How does a small antibody domain grip a surface where acidic and basic side chains lie scattered among greasy ones? Covering a hydrophobic patch is usually favorable, but covering a charge strips away its water, a cost that a well-placed partner must repay. This is the problem posed by a site made largely of strands and loops on the DUF4362 domain-containing protein of Bacillus weihaiensis.

The target sequence is: MNENELSRGVSSDFIPSVEDIVDSHGDIRNLETFFTYLEKVSEKVPETIRVVKYTTEGAPIIHDLAYDGENHIISTIDSTRDEFGQGDISRAICKSIEKEEMVDRTDYSLSGCDVVEHDRLILVEWE

Our binder is a nanobody, which starts as: DVQLVESGGGLVQPGGSLRLSCAASESSSRLPMMAWYRQGPGEQRELVAVIRSSGSTNYADSVKGRFTISRDNAKNMVYLLMSNLRPEDTAVYYCNRDVAAPWGQGTQVTVSS

Co-folded model of the target and the binder:
């Protein structure tokens, strides 16, 4: 497959894998996989997850988080289907995942990224 | 339904300063992690600065040392102080809590040589 096939009016809908974490506006499939990932990071065990979010227009934003087993998380954000965003694939090296507990929700975000665009929410867990 | 209202934009000469404001129309007890984005003419929207509820910050390389993001949790406000403005800072500026959340109308900043 080459780049011209996409430009000639054939595009594939993105379909998340069964193991992907999917955030459908707060309804999160495989949330337990995310918590297992956090344990792997705390135990310094390499692991990769994929988090798929949807914009209000229904476009998937695909976020891969690859922990190297040491001090870094390689973050890849694919927003090529998002009409309002960057429309590209962006990669950063990040230091950590931060948890912020609030009254009605818990936020999980990347921190210490060398590309600031990746210093943002991974997902929100509502009470 | 949460709406964010950006304000404070305008026309400024190179080297000038502006302070942008972001207000949440619907409030919870505290604003979460917030960010400023910008979109210049014919360009993609890019993240400019982030601020966490704790107050910690990060910036795009293109604005480091010139822009300062801040927040006032008591007022549910987020600000962007822009100094030493350049023509390439010309853009519509937006605040948002996440790229998957709805966008406001933004506020236009024009730096004219």
């Amino acid at each position: 497959m080459n780049e011209n096939e996409l430009s000639r009016g054939v595009s594939s809908d993105f379909i998340p894998s069964v193991e992907d974490i999917v955030d459908s506006h707060g309804d999160i499939r495989n949330l337990e996989t995310f918590f297992t990932y956090l344990e792997k990071v705390s135990e310094k065990v390499p692991e990769t997850i994929r988090v798929v979010k949807y914009t209000t227009e229904g476009a998937p934003i695909i976020h891969d988080l690859a922990y190297d087993g040491e001090n870094h998380i390689i973050s890849t954000i694919d927003s090529t289907r998002d009409e309002f965003g960057q429309g590209d694939i962006s990669r950063a090296i990040c230091k950590s995942i931060e948890k912020e507990e609030m009254v009605d929700r818990t936020d999980y975000s990347l921190s210490g990224c060398d590309v600031v665009e990746h210093d943002r929410l991974i997902l929100v867990e509502w009470e | 339904d949460v709406q964010l209202v950006e304000s404070g934009g305008g026309l400024v000469q190179p080297g000038g300063s502006l302070r942008l404001s972001c207000a949440a129309s619907e409030s919870s007890s505290r604003l979460p992690m917030m960010a400023w984005y910008r979109q210049g003419p014919g360009e993609q929207r890019e993240l400019v600065a982030v601020i966490r509820s704790s107050g910690s910050t990060n910036y795009a390389d293109s604005v480091k040392g010139r822009f300062t993001i801040s927040r006032d949790n008591a007022k549910n406000m987020v600000y962007l102080l822009m100094s030493n403005l350049r023509p390439e800072d010309t853009a519509v500026y937006y605040c948002n809590r996440d790229v998957a959340a709805p966008w406001g109308q933004g506020t236009q900043v024009t730096v004219s040589s």

Residues are numbered sequentially along each chain, with no antibody numbering scheme. All structures and outcomes here are computed predictions, plausible but unverified by measurement. Each trial makes one or more swaps in the binder and is compared with the parent, the best design so far.

Pro32, in the binder's CDR1 loop, rests against the target's Arg105. Does binding get worse or better with Pro32Leu? Neither, the prediction says, so the parent stays. Leucine packs against target Met102 and Asp107 instead, apparently trading one contact for others of similar worth.

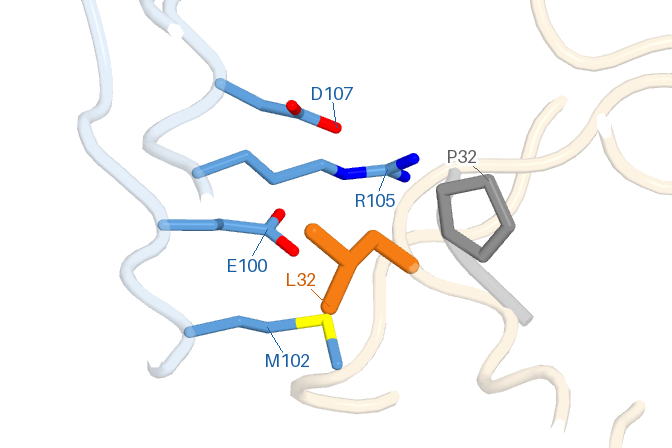
Pro32Leu, with the old side chain in gray, the new in orange, and target Glu100, Met102, Arg105 and Asp107 in blue. Each close-up shows one of several predicted models, with close polar atoms joined by dashes; the text follows the consensus of the predictions, so the two can differ.

Asn58 in CDR2 touches target Val116 and hydrogen-bonds to Asp119, while Asp98 in CDR3 forms a salt bridge with target Lys53. With Asn58Asp + Asp98Asn, does the binder become less sticky? Yes, it is predicted to be far less sticky. No reliable pose emerges. Placing an acid beside Asp119 and removing the charge that pairs with Lys53 could each hurt, but we cannot separate them.

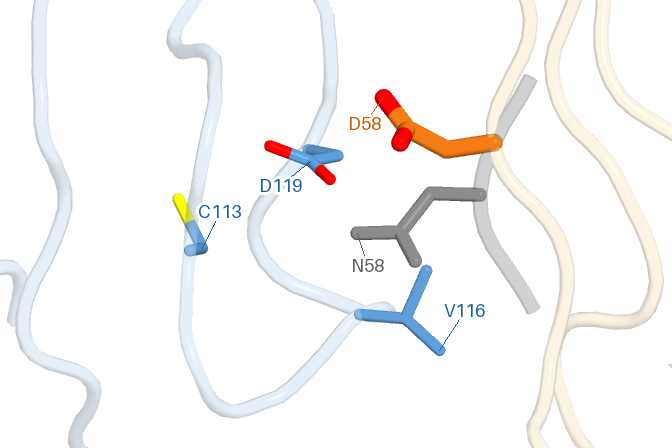
Asn58Asp with target Cys113, Val116 and Asp119.

Ser53 in CDR2 hydrogen-bonds to target Glu100. Does the binder bind better with Ser53Thr? Yes, predicted binding improves, and this becomes the parent. Threonine keeps the hydrogen bond and also packs against Glu100, so its extra methyl group probably improves the fit. The backbone of binder Arg30 also gains a hydrogen bond to target Arg105.

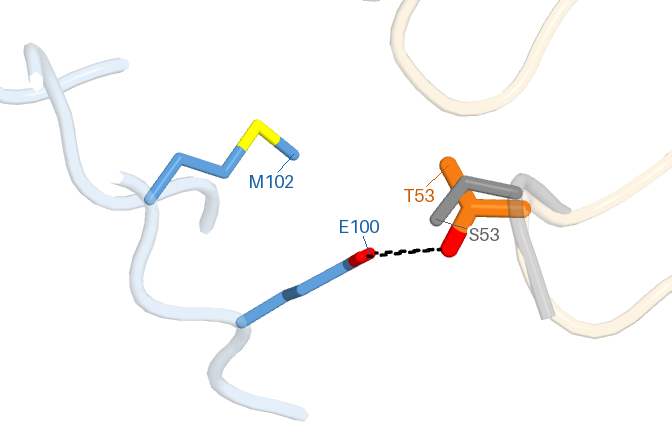
Ser53Thr beside target Glu100 and Met102.

Met33 in CDR1 lies against target Arg120 and Leu121, and Ala100 in CDR3 against target Lys53. Is binding worse or better with Met33Phe + Ala100Leu? Worse, by the computation. Phenylalanine keeps both contacts and leucine extends to target Tyr54 and Thr55, but binder Ser29 and Arg30 lose polar links to target Asp104, Glu100 and Arg105. Those losses may outweigh the added packing.

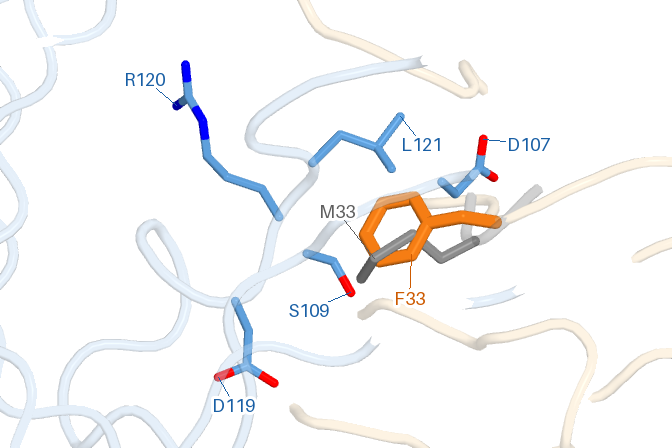
Met33Phe, one swap of the pair, with target Asp107, Ser109, Asp119, Arg120 and Leu121.

Take that same methionine, on target Arg120 and Leu121. Does Met33Phe alone make the binder less sticky? Yes, the modelled grip weakens. The ring adds a contact with target Ser109, yet the same Ser29 and Arg30 links disappear. In this parent, a rigid ring seems to fit only at the expense of neighboring CDR1 contacts.

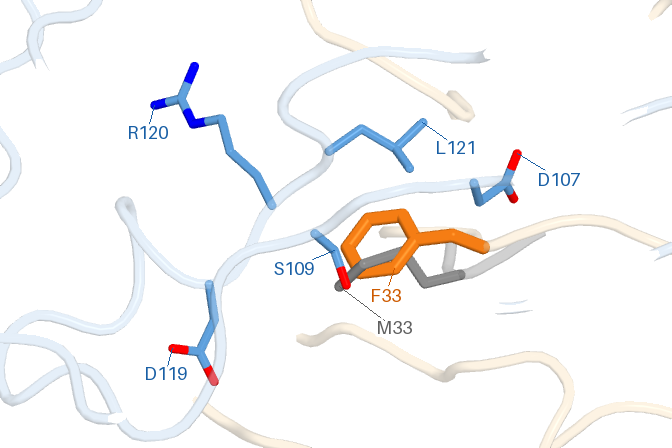
Met33Phe among target Asp107, Ser109, Asp119, Arg120 and Leu121.

Val99 in CDR3 leans on target Arg120. Does the binder bind better with Val99Glu? No, predicted binding is far worse. The glutamate finds no lasting partner, and binder Ser29, Arg30 and Pro32 lose contacts too. A nearby arginine, it seems, does not guarantee a salt bridge.

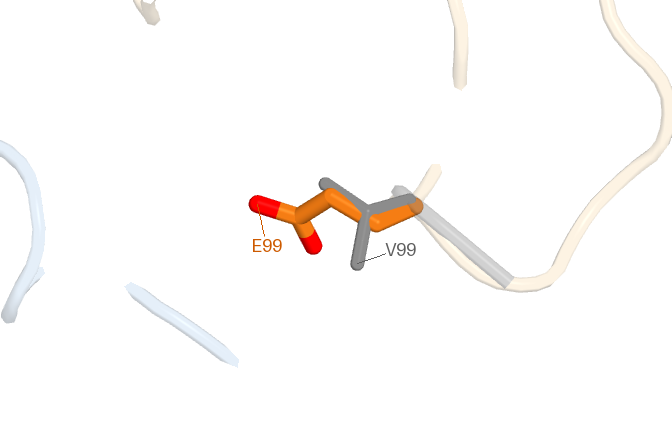
Val99Glu, with the old binder laid onto the new pose and no target residue near enough to draw.

Arg97 in CDR3 only grazes target Leu121, and the parent's Val99 still rests on target Arg120. Does binding get worse or better with Arg97Glu + Val99Glu? Better, the model predicts, and both swaps are carried forward. Glu97 forms a salt bridge with target Arg105 and packs against Leu121. Glu99 now pairs with target Arg120 and touches Ile61, though it sits near the acidic Asp82. Since Val99Glu alone does badly in the same parent, Arg97Glu makes the difference, probably by replacing repulsion from Arg105 with attraction.

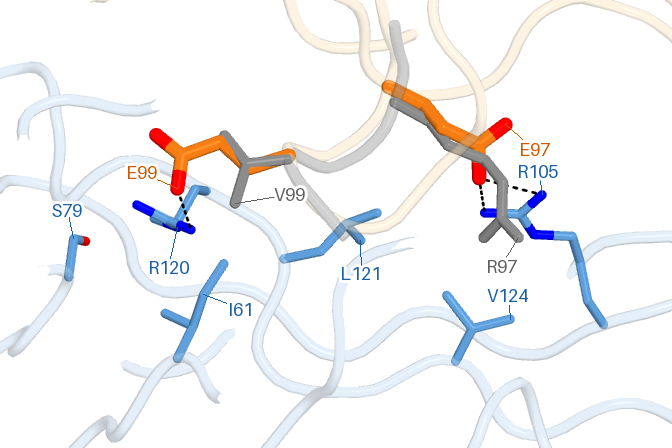
Arg97Glu + Val99Glu with target Ile61, Ser79, Arg105, Arg120, Leu121 and Val124.

Binder Asn58 now touches target Val116 and hydrogen-bonds to both Asp119 and the backbone of Cys113. With Asn58Ile, does the binder become less sticky? Yes, its predicted hold weakens. Isoleucine packs against Val116 and Asp119, but its side chain can make neither hydrogen bond, which suggests that this spot needs more than shape.

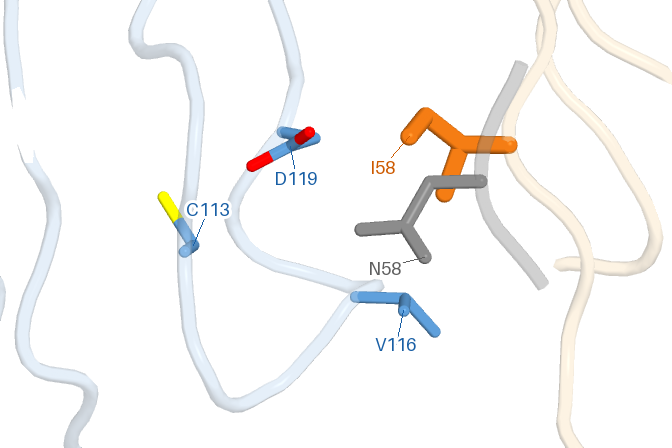
Asn58Ile beside target Cys113, Val116 and Asp119.

In the current parent, binder Met33 rests on target Arg120. Does Met33Phe improve binding in this setting? No, it is computed to be about the same, and methionine stays. The ring contacts target Ser109, Arg120 and Leu121. Why might the earlier penalty vanish? This parent already lacks the Ser29 and Arg30 hydrogen bonds that the swap cost before, so there may be less to disturb.

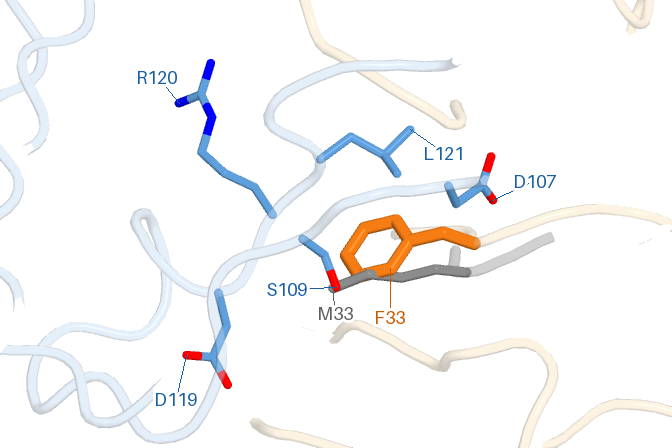
Met33Phe near target Asp107, Ser109, Asp119, Arg120 and Leu121.

Suppose the methionine on target Arg120 gives way to a ring with a hydroxyl. Is binding worse or better with Met33Tyr? Worse, according to the prediction. Tyrosine packs against target Asp119, Arg120 and Leu121 and hydrogen-bonds to the Asp119 backbone. These added contacts do not explain the decline.

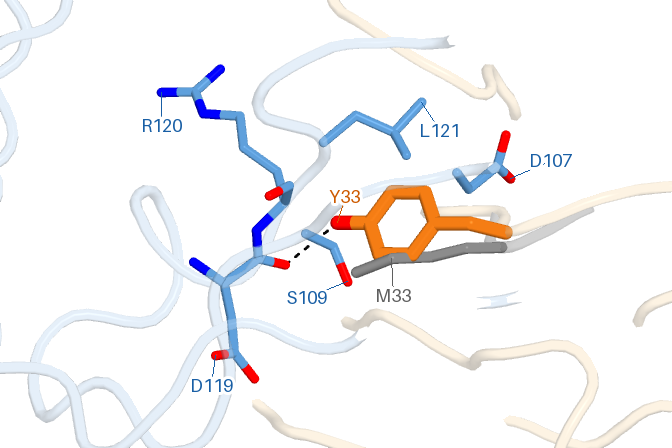
Met33Tyr with target Asp107, Ser109, Asp119, Arg120 and Leu121.

Binder Asn58 contacts target Cys113, Val116 and Asp119, while Pro102 in CDR3 sits against target Thr56. Does Asn58Lys + Pro102Leu make the binder less sticky? Yes, far less in the model, which gives no trustworthy pose. Lysine may be too long for asparagine's niche, or losing proline may loosen CDR3, but neither swap can be singled out.

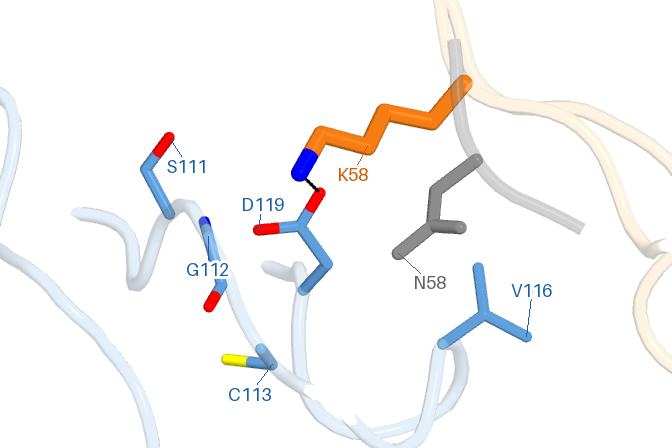
Asn58Lys with target Ser111, Gly112, Cys113, Val116 and Asp119.

Leucine is close in size to binder Met33, which still lies on target Arg120. Does the binder bind better with Met33Leu? No, it is expected to bind worse. Leucine keeps that contact, but the pose shifts, and binder Pro32 and framework Gln44 lose packing against the target. Perhaps a branched side chain cannot follow the path of flexible methionine.

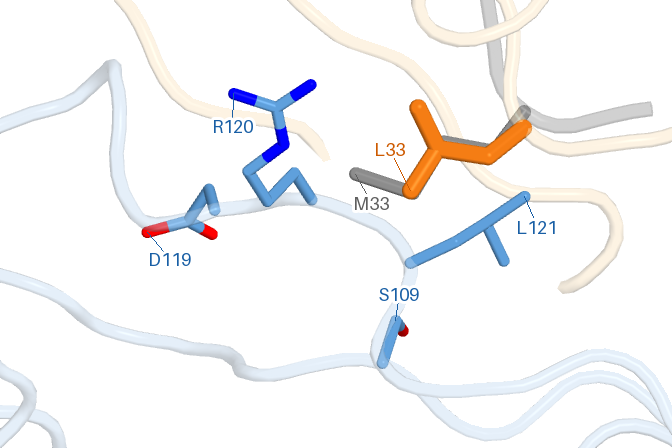
Met33Leu beside target Ser109, Asp119, Arg120 and Leu121.

Binder Pro32 touches target Met102 and Arg105. Binder Glu99 touches target Ile61 and pairs with Arg120, close to Asp82. Does binding get worse or better with Pro32Tyr + Glu99Ile? Better, as modelled, and this becomes the parent. Tyrosine spreads over target Met102, Asp104, Arg105 and Trp126 and hydrogen-bonds to Asp104, which also gains a salt bridge from binder Arg30. Isoleucine keeps the Ile61 contact, giving up both the salt bridge and the repulsion from Asp82. Elsewhere, binder Thr53 loses its hydrogen bond to target Glu100. The broader packing, the removal of a charge, or both could account for the gain.

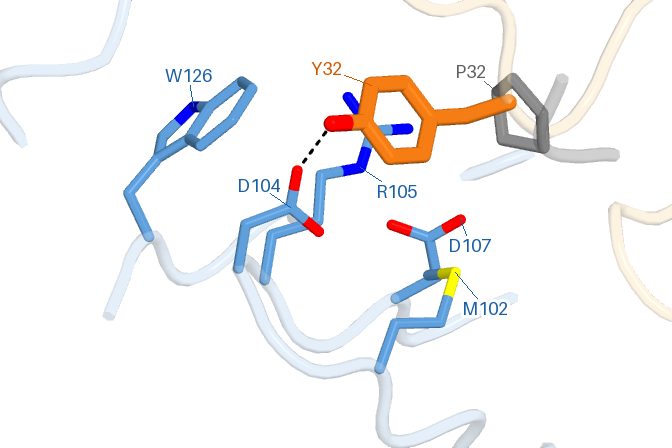
Pro32Tyr with target Met102, Asp104, Arg105, Asp107 and Trp126.

Binder Thr53 now rests against target Met102. With the reversal Thr53Ser, does the binder become less sticky? No, it is predicted to be about equally sticky, and the parent stays. Serine only brushes target Glu100, Met102 and Asp107. Threonine's earlier advantage may have depended on a close fit to Glu100 that this parent no longer has.

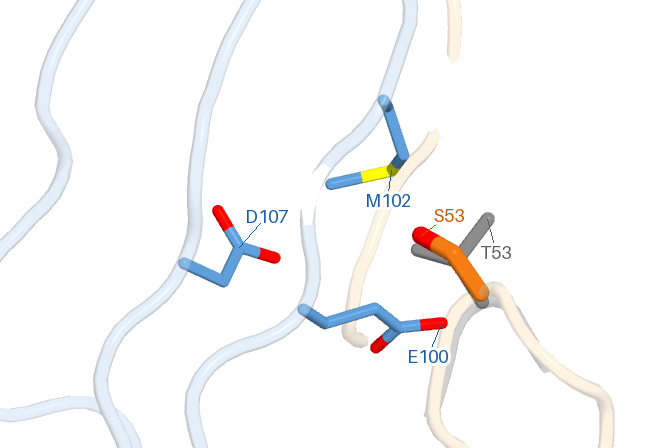
Thr53Ser near target Glu100, Met102 and Asp107.

Ser54 in CDR2 hydrogen-bonds through its backbone to target Glu100, and binder Asp98 keeps its salt bridge with target Lys53. Does the binder bind better with Ser54Trp + Asp98Glu? No, computed binding is far worse, and the pose is too uncertain to read. Tryptophan may be too bulky, or the longer acid may misplace its charge.

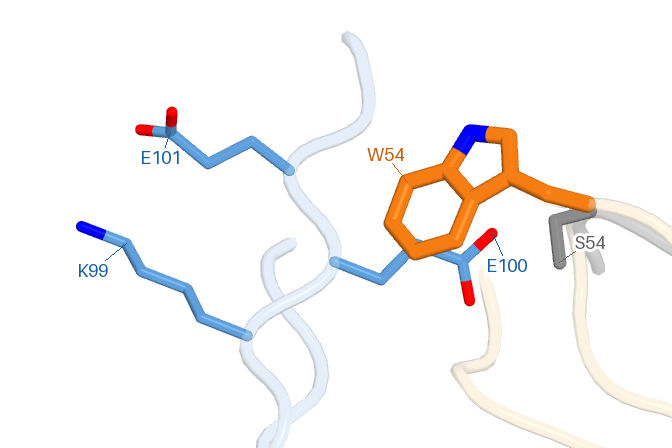
Ser54Trp, with the variant laid onto the parent's pose, beside target Lys99, Glu100 and Glu101.

Arg30 in CDR1 forms a salt bridge with target Asp104, and binder Ser54 has its backbone bond to target Glu100. Is binding worse or better with Arg30Gln + Ser54Asp? The prediction is worse. Glutamine scarcely reaches Asp104, while aspartate keeps the backbone bond but brings a negative charge close to Glu100. Lost attraction and new repulsion may both contribute.

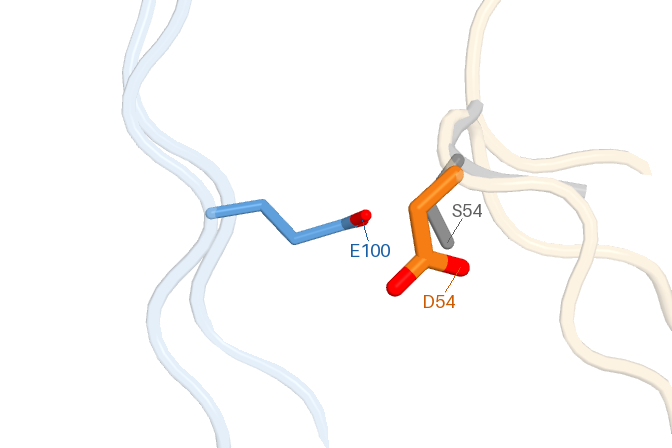
Ser54Asp beside target Glu100.

Consider again binder Ser54, bonded to target Glu100, and binder Asp98, paired with target Lys53. With Ser54Arg + Asp98Gln, does the binder become less sticky? Yes, predicted stickiness falls sharply. Arginine keeps the backbone bond, packs against Glu100 and hydrogen-bonds to the backbone of target Glu101. Glutamine, however, leaves Lys53 for target Arg120, the pose shifts, and binder Tyr32 loses hold of target Asp104. The lost salt bridge is a plausible cause, though the paired swaps leave that unproven.

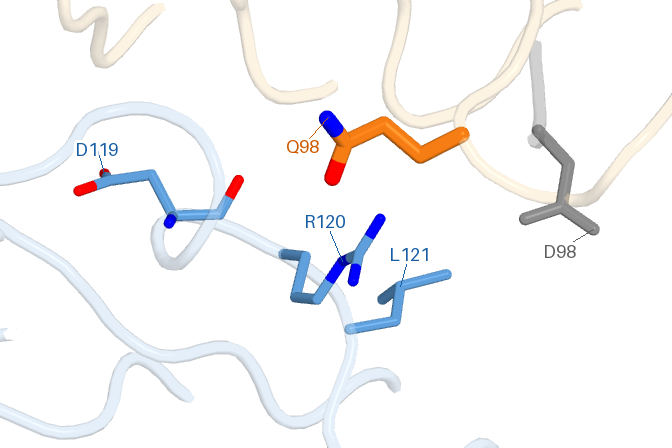
Asp98Gln, with the old binder laid onto the new pose, near target Asp119, Arg120 and Leu121.

The best design overall carries Pro32Tyr + Ser53Thr + Arg97Glu + Val99Ile relative to the start. It is predicted to bind far better than the starting nanobody, with a confidently modelled interface.

Its sequence is: DVQLVESGGGLVQPGGSLRLSCAASESSSRLYMMAWYRQGPGEQRELVAVIRTSGSTNYADSVKGRFTISRDNAKNMVYLLMSNLRPEDTAVYYCNEDIAAPWGQGTQVTVSS

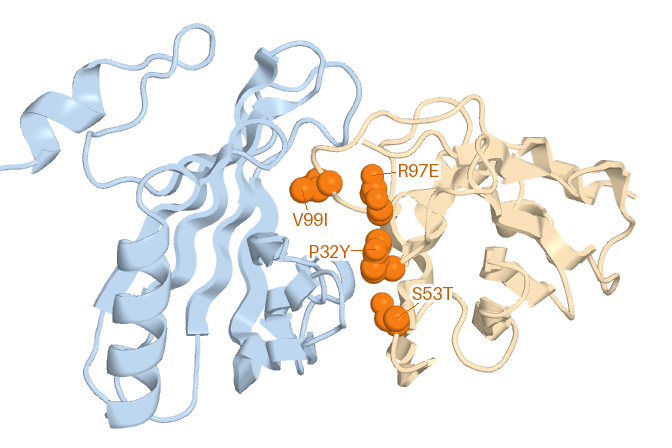
The whole final complex, with the target in pale blue, the binder in pale orange, and the side chains that differ from the start as orange spheres.

What, then, does this target want from a binder? In CDR3, the predictions favor glutamate over arginine at 97, near the target's arginines, although the final model shows a backbone bond to Arg120 and no longer the salt bridge with Arg105. They favor hydrophobic isoleucine at 99, against target Ile61, together with tyrosine at CDR1 position 32, across the target patch around Met102 and Trp126. Flexible methionine at 33 is never bettered, and a small hydroxyl-bearing residue suits 53, where threonine matches or beats serine depending on the parent.

Unchanged binder residues carry much of the rest. Asn58 offers a neutral amide to target Asp119, Asp98 a short acid to target Lys53, and Arg30 a positive charge to target Asp104. Binder Arg52 pairs with target Glu98, and framework Tyr37, Gln44, Arg45, Leu47 and Trp103 widen the interface, though no trial tests these.

The predictions argue against leucine or tyrosine at 33, against giving up the hydrogen bonds at 58, and against glutamate at 99 while 97 remains arginine. Every variant that replaces Asp98 fares far worse, and every one that replaces Ser54 also loses ground, although each carries a second swap. Above all, the predictions favor added packing that leaves the main polar pairings in place, since extra contacts alone often bring no gain.